Fitting a Minibinder to a Surface of Rings and Charges

A surface that mixes nonpolar rings with charged groups poses a double problem: a binder must cover the rings while leaving the charges with suitable partners. The site considered here has prolines and aromatic residues beside a glutamate and several arginines. It belongs to 2-amino-4-hydroxy-6-hydroxymethyldihydropteridine diphosphokinase, a folate biosynthesis enzyme from Chthonomonas. Nothing here is measured in a laboratory; every structure and every effect comes from computational prediction.

The target sequence is: MKERTSEVVAYLGLGSSLGDRLQNLQKALQRLTKTGDITIEKVSPVYESPHLGREPEDAWRYPPHLNAVVKIRTCLTPVALLERIQYVEAEGGRERNISWGPRTIDIDILLYADEEIRTDQLKIPHPEIANRAFVIVPLWDIAADLLLPDGRRLGQLMASECIQRQTLRRCAQTLAGWQGA

The starting binder, a helical protein of 74 residues, is: NKELDEQVEKMSEYGKNSAKDQEDEELMKIWENAADKLKKNPELRKKALELWKSIKQEGFFDGLDELAELIKAA

The two are predicted to dock like this:
Amino acid sequence: MKERTSEVVAYLGLGSSLGDRLQNLQKALQRLTKTGDITIEKVSPVYESPHLGREPEDAWRYPPHLNAVVKIRTCLTPVALLERIQYVEAEGGRERNISWGPRTIDIDILLYADEEIRTDQLKIPHPEIANRAFVIVPLWDIAADLLLPDGRRLGQLMASECIQRQTLRRCAQTLAGWQGA
Amino acid sequence: NKELDEQVEKMSEYGKNSAKDQEDEELMKIWENAADKLKKNPELRKKALELWKSIKQEGFFDGLDELAELIKAA
């Protein structure tokens, strides 16, 4: 079963650290919505972050990450949504004419309604959702009152030392014009 | 000295991307000229690369801005 009888709200995390990073994010949003079964309701500010590298040489390999979060409505089931995301990620690689190289776009399902799913294929909420400032901060920007299925509030996470210690900077560039990019 | 030139180019590319992310034209100009400036000035290159390698995850962008000021001032 690929579709539900009613829409749900889900949140996706997007990231890019290769090529034209802002354009990669814009194209991902266009591709996600191409078939009409996903509607983007809100788009967060874009943030830049250094890599999550543990060594100085990790920072030498790639430009800063750009990250954003989107609120969507969809009738797709969690697995069907994952399959759409995987298709969109593959499209990004094909544009670079590189079948085996690093992806130009990463898309994660952060939350899907109030559901908890833990299979080999799919984990929702995303296992790292509470540990990543580049997820929590943009989520706060668009859904400050959000309650995680385990009862934690975004405000609690925003105040945590884990999130506060992480380096993140809001970009002047935005995704506001993503439909016409 | 191919390795040093490569490090300078990667550092400069990182700076240019960050300047683009911030739509900062003055900062972009600094980073666009950085590779040529550092190739012509080995002492500045040494200081810049030492600073770049010392930048920690915490405070990363403050360190990057300090590096840009070092390159600009020379």
């Amino acid at each position: 079963m690929k579709e539900r009888t009613s829409e749900v709200v889900a949140y996706l995390g997007l990231g890019s650290s290769l090529g034209d990073r802002l354009q990669n994010l814009q194209k991902a949003l266009q591709r996600l919505t191409k078939t009409g079964d996903i509607t983007i309701e809100k788009v967060s500010p874009v943030y830049e972050s250094p890599h999550l590298g543990r060594e100085p040489e990790d920072a030498w390999r790639y430009p800063p990450h750009l990250n954003a979060v989107v609120k969507i409505r969809t009738c797709l089931t969690p697995v069907a949504l994952l399959e759409r995301i995987q298709y969109v990620e593959a499209e990004g690689g094909r544009e670079r004419n590189i079948s085996w190289g690093p992806r130009t776009i990463d898309i994660d399902i952060l939350l899907y309604a109030d559901e908890e799913i833990r299979t080999d294929q799919l984990k929702i909420p995303h296992p790292e959702i509470a540990n990543r400032a580049f997820v929590i901060v943009p989520l706060w920007d668009i859904a400050a009152d959000l309650l995680l299925p385990d009862g934690r509030r975004l405000g609690q996470l925003m105040a945590s030392e884990c999130i506060q210690r992480q380096t993140l900077r809001r970009c002047a560039q935005t995704l506001a014009g993503w439909q016409g990019a | 000295n191919k390795e040093l030139d490569e490090q300078v180019e990667k550092m400069s590319e990182y700076g240019k991307n960050s300047a683009k992310d911030q739509e900062d034209e003055e900062l972009m100009k600094i980073w666009e000229n950085a590779a040529d400036k550092l190739k012509k000035n080995p002492e500045l290159r040494k200081k810049a690369l030492e600073l770049w390698k010392s930048i920690k995850q915490e405070g990363f962008f403050d360190g990057l801005d300090e590096l840009a000021e070092l390159i600009k001032a020379a």

The binder's first helix lays Y14 against target Y62, P63 and P64, then presents S18, D21 and Q22 to the region around target E48 and R169. Binder W52, in the third helix, touches target W60, while binder F60 and F61, in the fourth, meet target P50. Each mutant is compared with the parent sequence, meaning the best design so far.

The first mutant carries D21N and Q57L, and the predicted verdict on binding is strongly unfavorable. In the parent, binder D21 forms a salt bridge with target R21 but also lies near the like charge of target E48, while the backbone of loop residue Q57 hydrogen-bonds to target T167. Asparagine removes both the attraction and the repulsion. The mutant has no reliable bound pose, so neither substitution can be singled out.

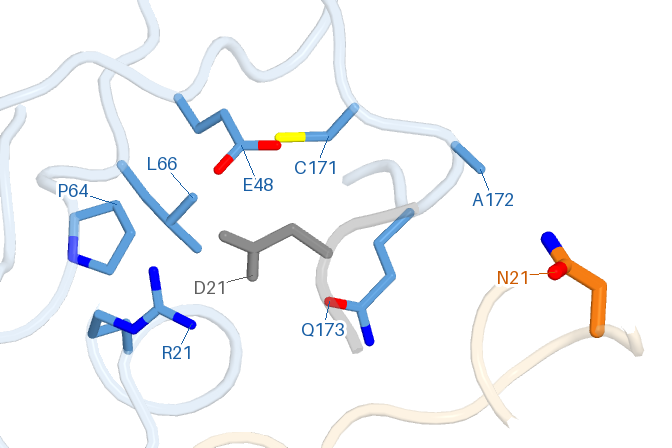
D21N overlaid on the parent pose near target R21, E48 and C171, with the old side chain gray, the new one orange and target residues blue. These views use one predicted model apiece and draw its polar contacts as dashes; the description keeps to bonds found in a majority of the models.

Relative to the parent sequence, Y14I with Q57L makes the predicted interaction neither stronger nor weaker. The smaller isoleucine keeps target P63 and P64 but lets go of Y62. Leucine retains the backbone bond to target T167 and adds nonpolar contact with target P50, L52 and P56. Gains and losses may cancel, and the parent stays.

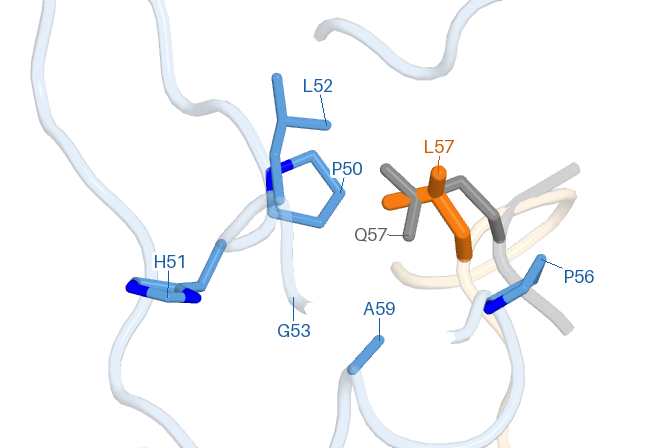
Q57L beside target P50, L52 and P56.

The model suggests that D21E with Q22Y greatly loosens binding. Glutamate lengthens an acid already close to target E48, and tyrosine replaces an amide that hydrogen-bonds to E48 and the backbone of target R170. Repulsion or crowding is plausible, but no dependable complex emerges to show either.

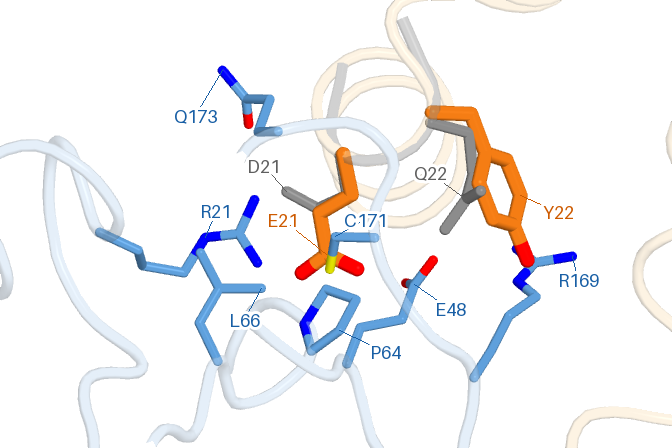
D21E and Q22Y overlaid on the parent pose near target R21, E48 and R169.

According to the prediction, Y14W with D21A likely diminishes binding severely. Tryptophan brings a larger ring to target P63 and P64, and alanine cannot pair with target R21. The binder's placement becomes uncertain, leaving the two effects unresolved.

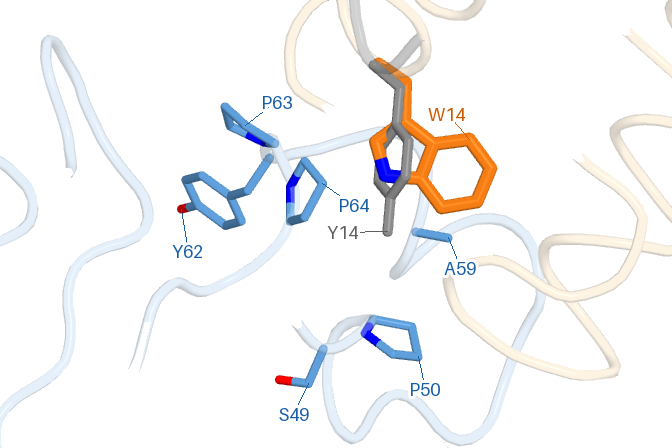
Y14W overlaid on the parent pose near target Y62, P63 and P64.

For D21E with F61E, the computed verdict is strongly unfavorable, with no credible pose. Binder F61 normally rests against target E48, S49, P50 and the stretch from T167 to R169. Glutamate there trades a broad nonpolar face for a charge that is probably costly to bury, and both new acids would lie near target E48.

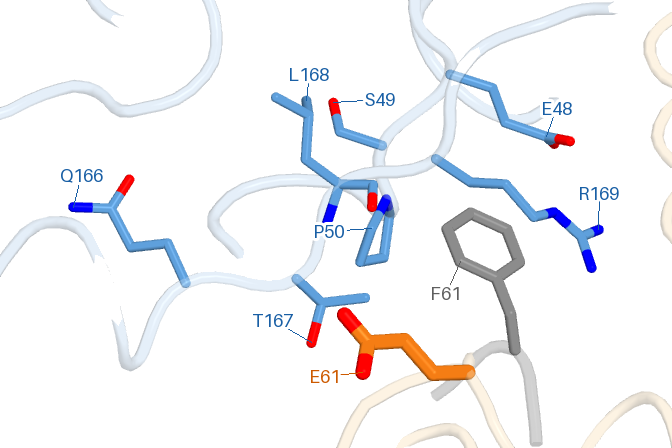
F61E overlaid on the parent pose near target E48, P50 and R169.

Compared with the parent, Y14I with G59Q makes the predicted interaction stronger. Isoleucine again sits on target P63 and P64. Binder Q59 has no lasting contact, and the glycine's backbone bond to target T167 disappears, but nearby Q57 shifts from T167 to target P56. Binder K10 gains a hydrogen bond to the backbone of target R61. Since Y14I also appears in a neutral mutant, a reshaped loop may contribute, though neither substitution is tested alone. This mutant becomes the parent sequence.

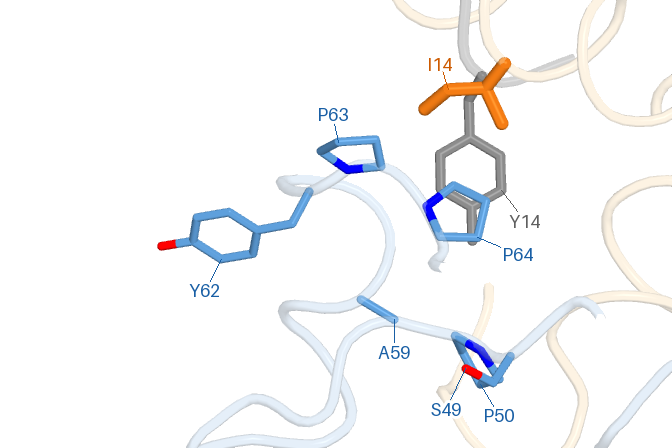
Y14I beside target Y62, P63 and P64.

The modeled complex suggests that K56E with F61Y loosens binding greatly. Binder position 56 only grazes the target as lysine and makes no persistent contact as glutamate. Tyrosine keeps much of the phenylalanine's packing and hydrogen-bonds to the backbone of target S49, yet binder S18 loses its bond to target E48. The hydroxyl may disturb a close fit, although the charge reversal could also matter.

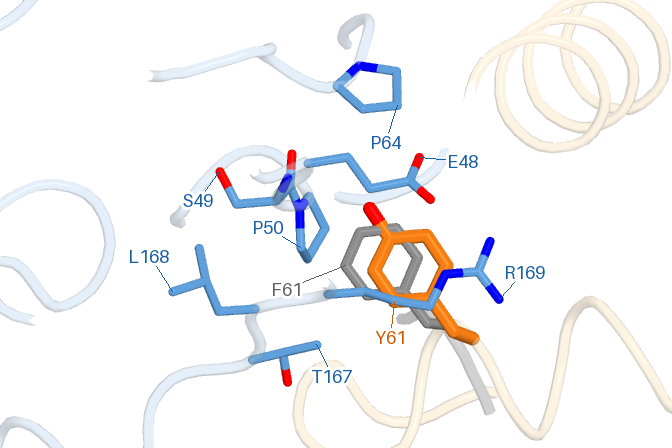
F61Y among target E48, S49, P50 and R169.

From what the model says, K53Y with E58T likely diminishes binding sharply. In the parent, binder K53 lies against target W60 and binder E58 forms a salt bridge with target R165. Threonine cannot preserve that charge pair, and tyrosine may fit poorly beside the tryptophan, but there is no trustworthy pose to confirm this.

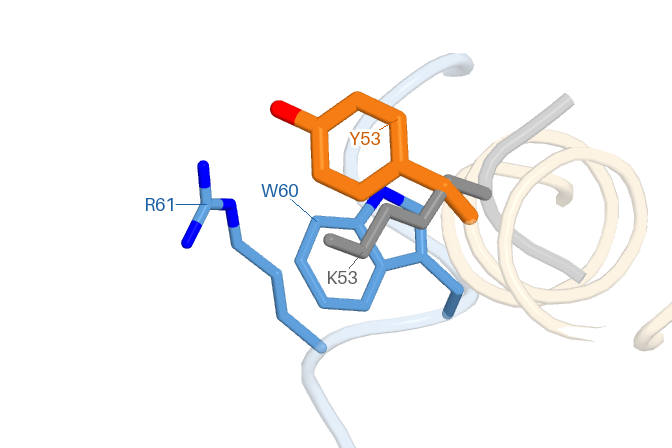
K53Y overlaid on the parent pose near target W60 and R61.

Looking at E23D with F60V, the predicted verdict is unfavorable. Binder E23, just past the first helix, rests on target A172 and Q173, whereas the shorter aspartate scarcely reaches A172. Valine keeps target P50 and A59 but loses P64. Both side chains seem too short for their surfaces.

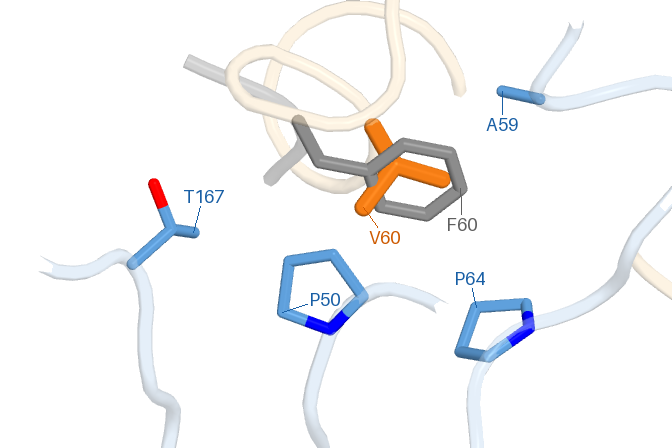
F60V beside target P50, A59 and P64.

Relative to the parent sequence, I14L with E23D makes the modeled interaction weaker. Aspartate again falls away from target Q173. Leucine, equal in size to isoleucine but branched differently, touches target P63 without P64. Because E23D recurs, it is a reasonable suspect, though its share is not isolated.

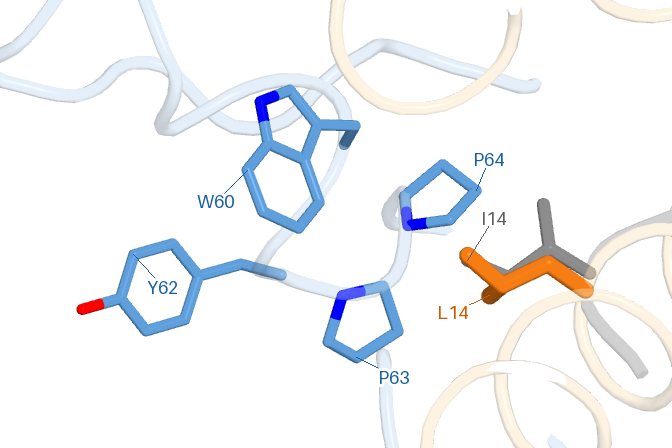
I14L near target P63 and P64.

The prediction suggests that D21N with F60A loosens binding drastically. Alanine removes the ring that covers target P50, A59 and P64, while asparagine gives up the salt bridge to target R21. No well-defined complex remains from which to apportion the loss.

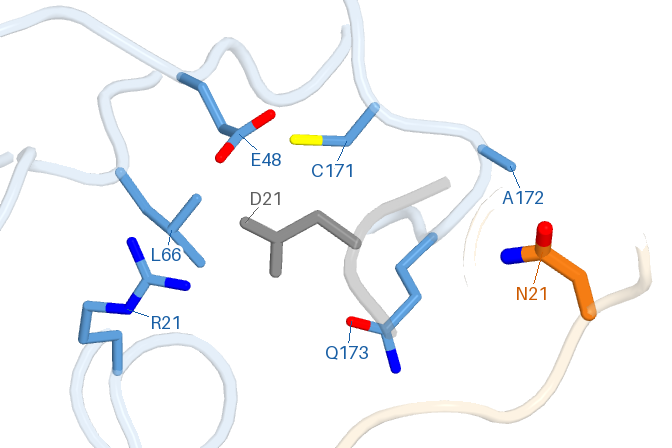
D21N overlaid on the parent pose near target R21, E48 and C171.

By the model's account, F61D with L64D likely diminishes binding greatly, and no firm pose is found. Both substitutions put acids in the binder's fourth helix, where aspartate is a poor helix former. Binder F61 loses its extensive packing surface. Binder L64 only brushes target R169, so its replacement may act through the binder's own fold.

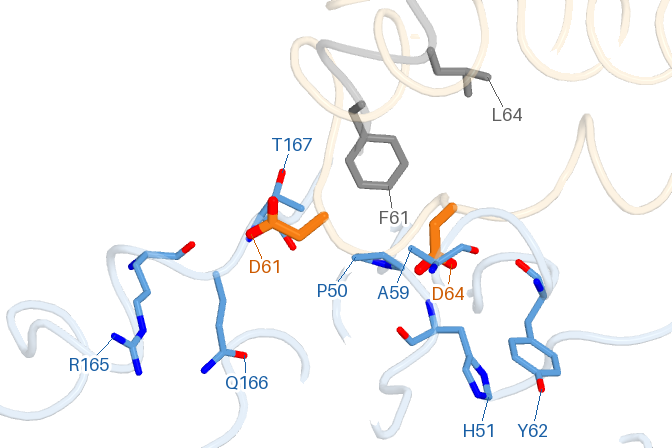
F61D and L64D overlaid on the parent pose near target P50, R165 and T167.

For Q22Y with W52V, the predicted verdict is strongly unfavorable. Tyrosine actually adds hydrogen bonds to target E48 and R169, and valine still touches target W60, though binder K53 no longer does. These contacts do not readily explain so large a loss. Removing a bulky tryptophan may unsettle the third helix, but Q22Y has also fared poorly with another partner.

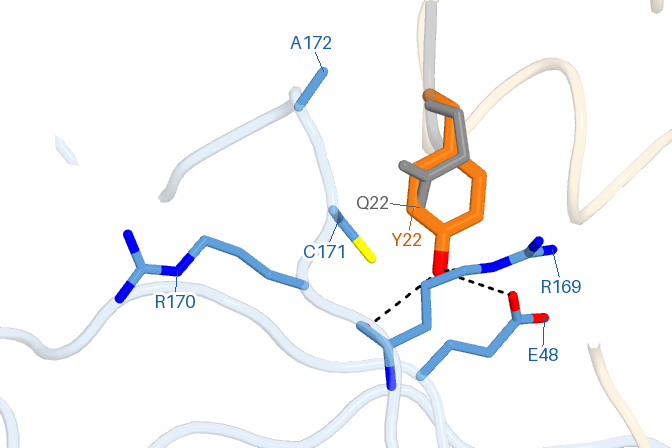
Q22Y beside target E48, R169, R170 and C171.

Against the parent, W52L with E58Q makes the computed interaction weaker. Leucine maintains contact with target W60, but offers less surface than an indole ring. Glutamine gives up the salt bridge to target R165, and its backbone bonds to target T167 instead. Either the smaller surface or the lost charge could be responsible.

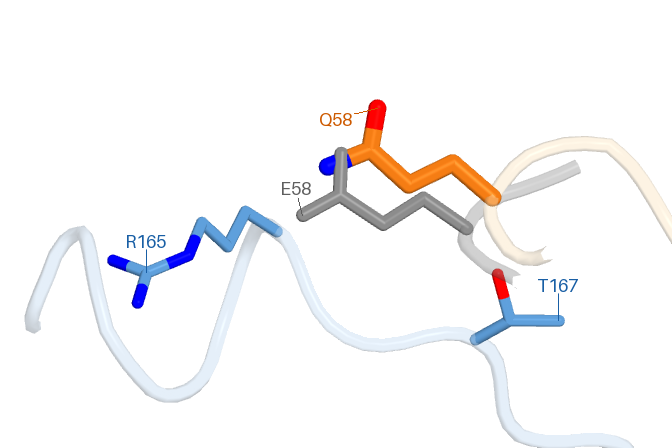
E58Q near target R165 and T167.

The modeled complex suggests that S18N with E23Y loosens binding greatly. Binder S18 hydrogen-bonds to both target E48 and R169, whereas asparagine reaches only E48. Tyrosine preserves the packing on target A172 and Q173, while binder E58 loses its salt bridge. The small hydroxyl may be better suited to linking the target's opposite charges, although E23Y could share the blame.

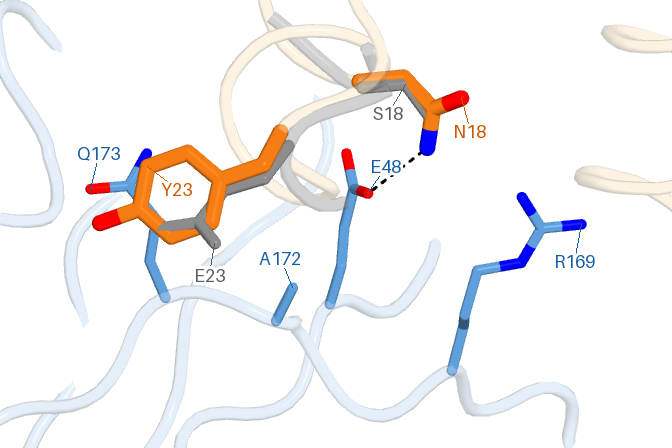
E23Y and S18N with target E48, R169, A172 and Q173.

From what the model says, K10E with N17L likely diminishes binding severely. Binder K10 lies along target R61 and hydrogen-bonds to its backbone. Glutamate hardly touches that arginine despite the opposite charge, a reminder that charge pairing also needs suitable geometry. Leucine at binder position 17 moves the contact from target R21 to P63.

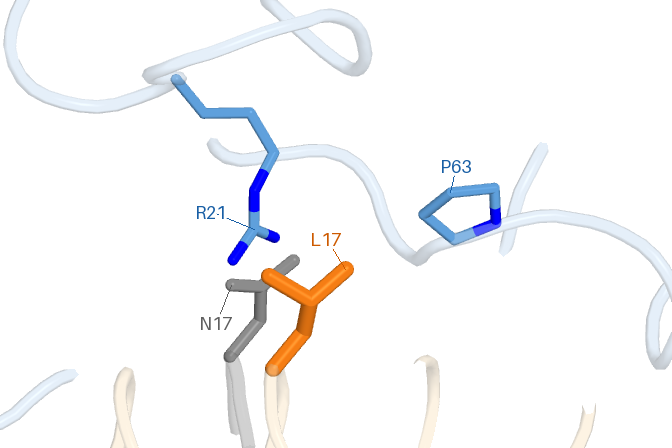
N17L near target R21 and P63.

Looking at K10L with F60I, the computed verdict is unfavorable. Leucine preserves packing on target R61 but has no side-chain donor for its backbone. Isoleucine touches only target P50, losing A59 and P64, and binder F61 slips off P50. As with valine, a branched aliphatic group appears to be an incomplete replacement for the ring.

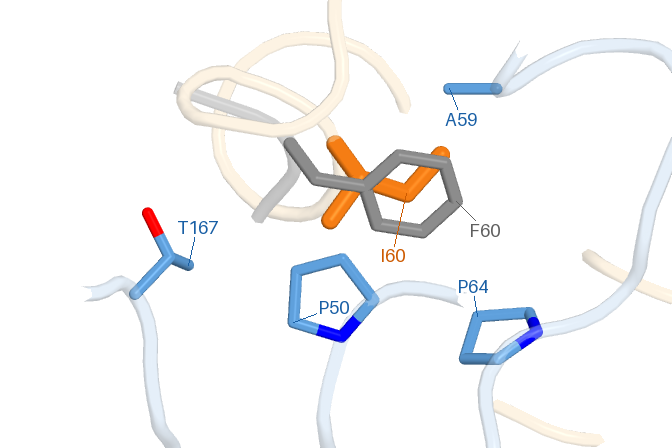
F60I near target P50, A59 and P64.

Relative to the parent sequence, D21N with Q57L makes the predicted interaction stronger. Asparagine surrenders the salt bridge to target R21 but replaces the repulsion from target E48 with a hydrogen bond, keeping its backbone bonds to target A172 and Q173. Leucine packs on target P50 and W60, and its backbone bonds to T167. Binder I14 shifts from target P64 toward W60 and R61, while binder K10 loses its hydrogen bond. The same pair fares very poorly in the starting sequence, so its benefit depends on the background supplied by Y14I and G59Q. Both substitutions are kept.

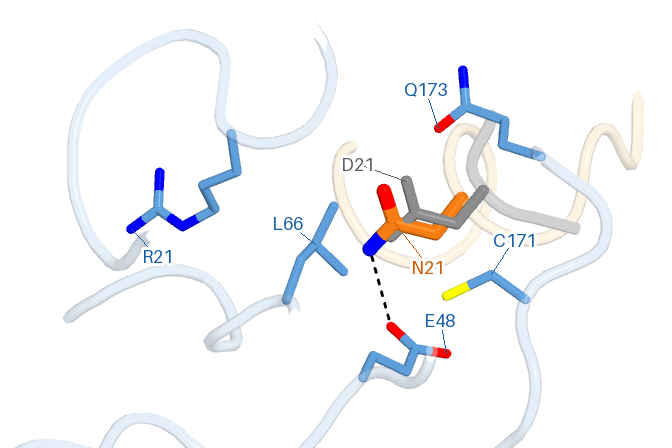
D21N beside target R21, E48, C171 and Q173.

The best design overall therefore carries Y14I, D21N, Q57L and G59Q. Its modeled interface is confident, and it is predicted to bind far better than the starting design.

Its sequence is: NKELDEQVEKMSEIGKNSAKNQEDEELMKIWENAADKLKKNPELRKKALELWKSIKLEQFFDGLDELAELIKAA

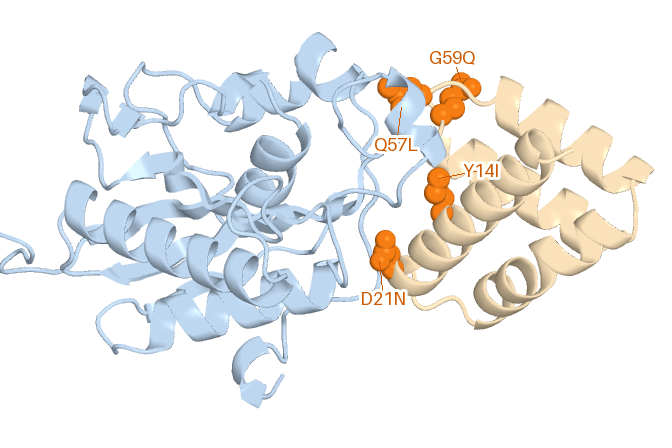
The final complex, with the target pale blue, the binder pale orange and side chains that differ from the start shown as orange spheres.

The predictions favor nonpolar cover for the target's P50 and W60 to P64 region, supplied by binder I14, W52, L57, F60 and F61. Around target E48, they favor compact, neutral hydrogen-bonding groups at binder S18, N21 and Q22, with binder D65 pairing with target R169. At the edges, the long side chains of binder K10 and E23 reach target R61 and A172 to Q173, while the backbone of binder L57 and E58 meets target T167.

The predictions disfavor mutants that shrink binder W52 or F60, put an acid or hydroxyl at binder position 61, enlarge S18 or Q22, shorten E23, or remove the charge of K10 or E58. These preferences all come from paired substitutions and remain provisional for any single position. N21 and L57 in particular are favored only together, and only alongside I14 and Q59.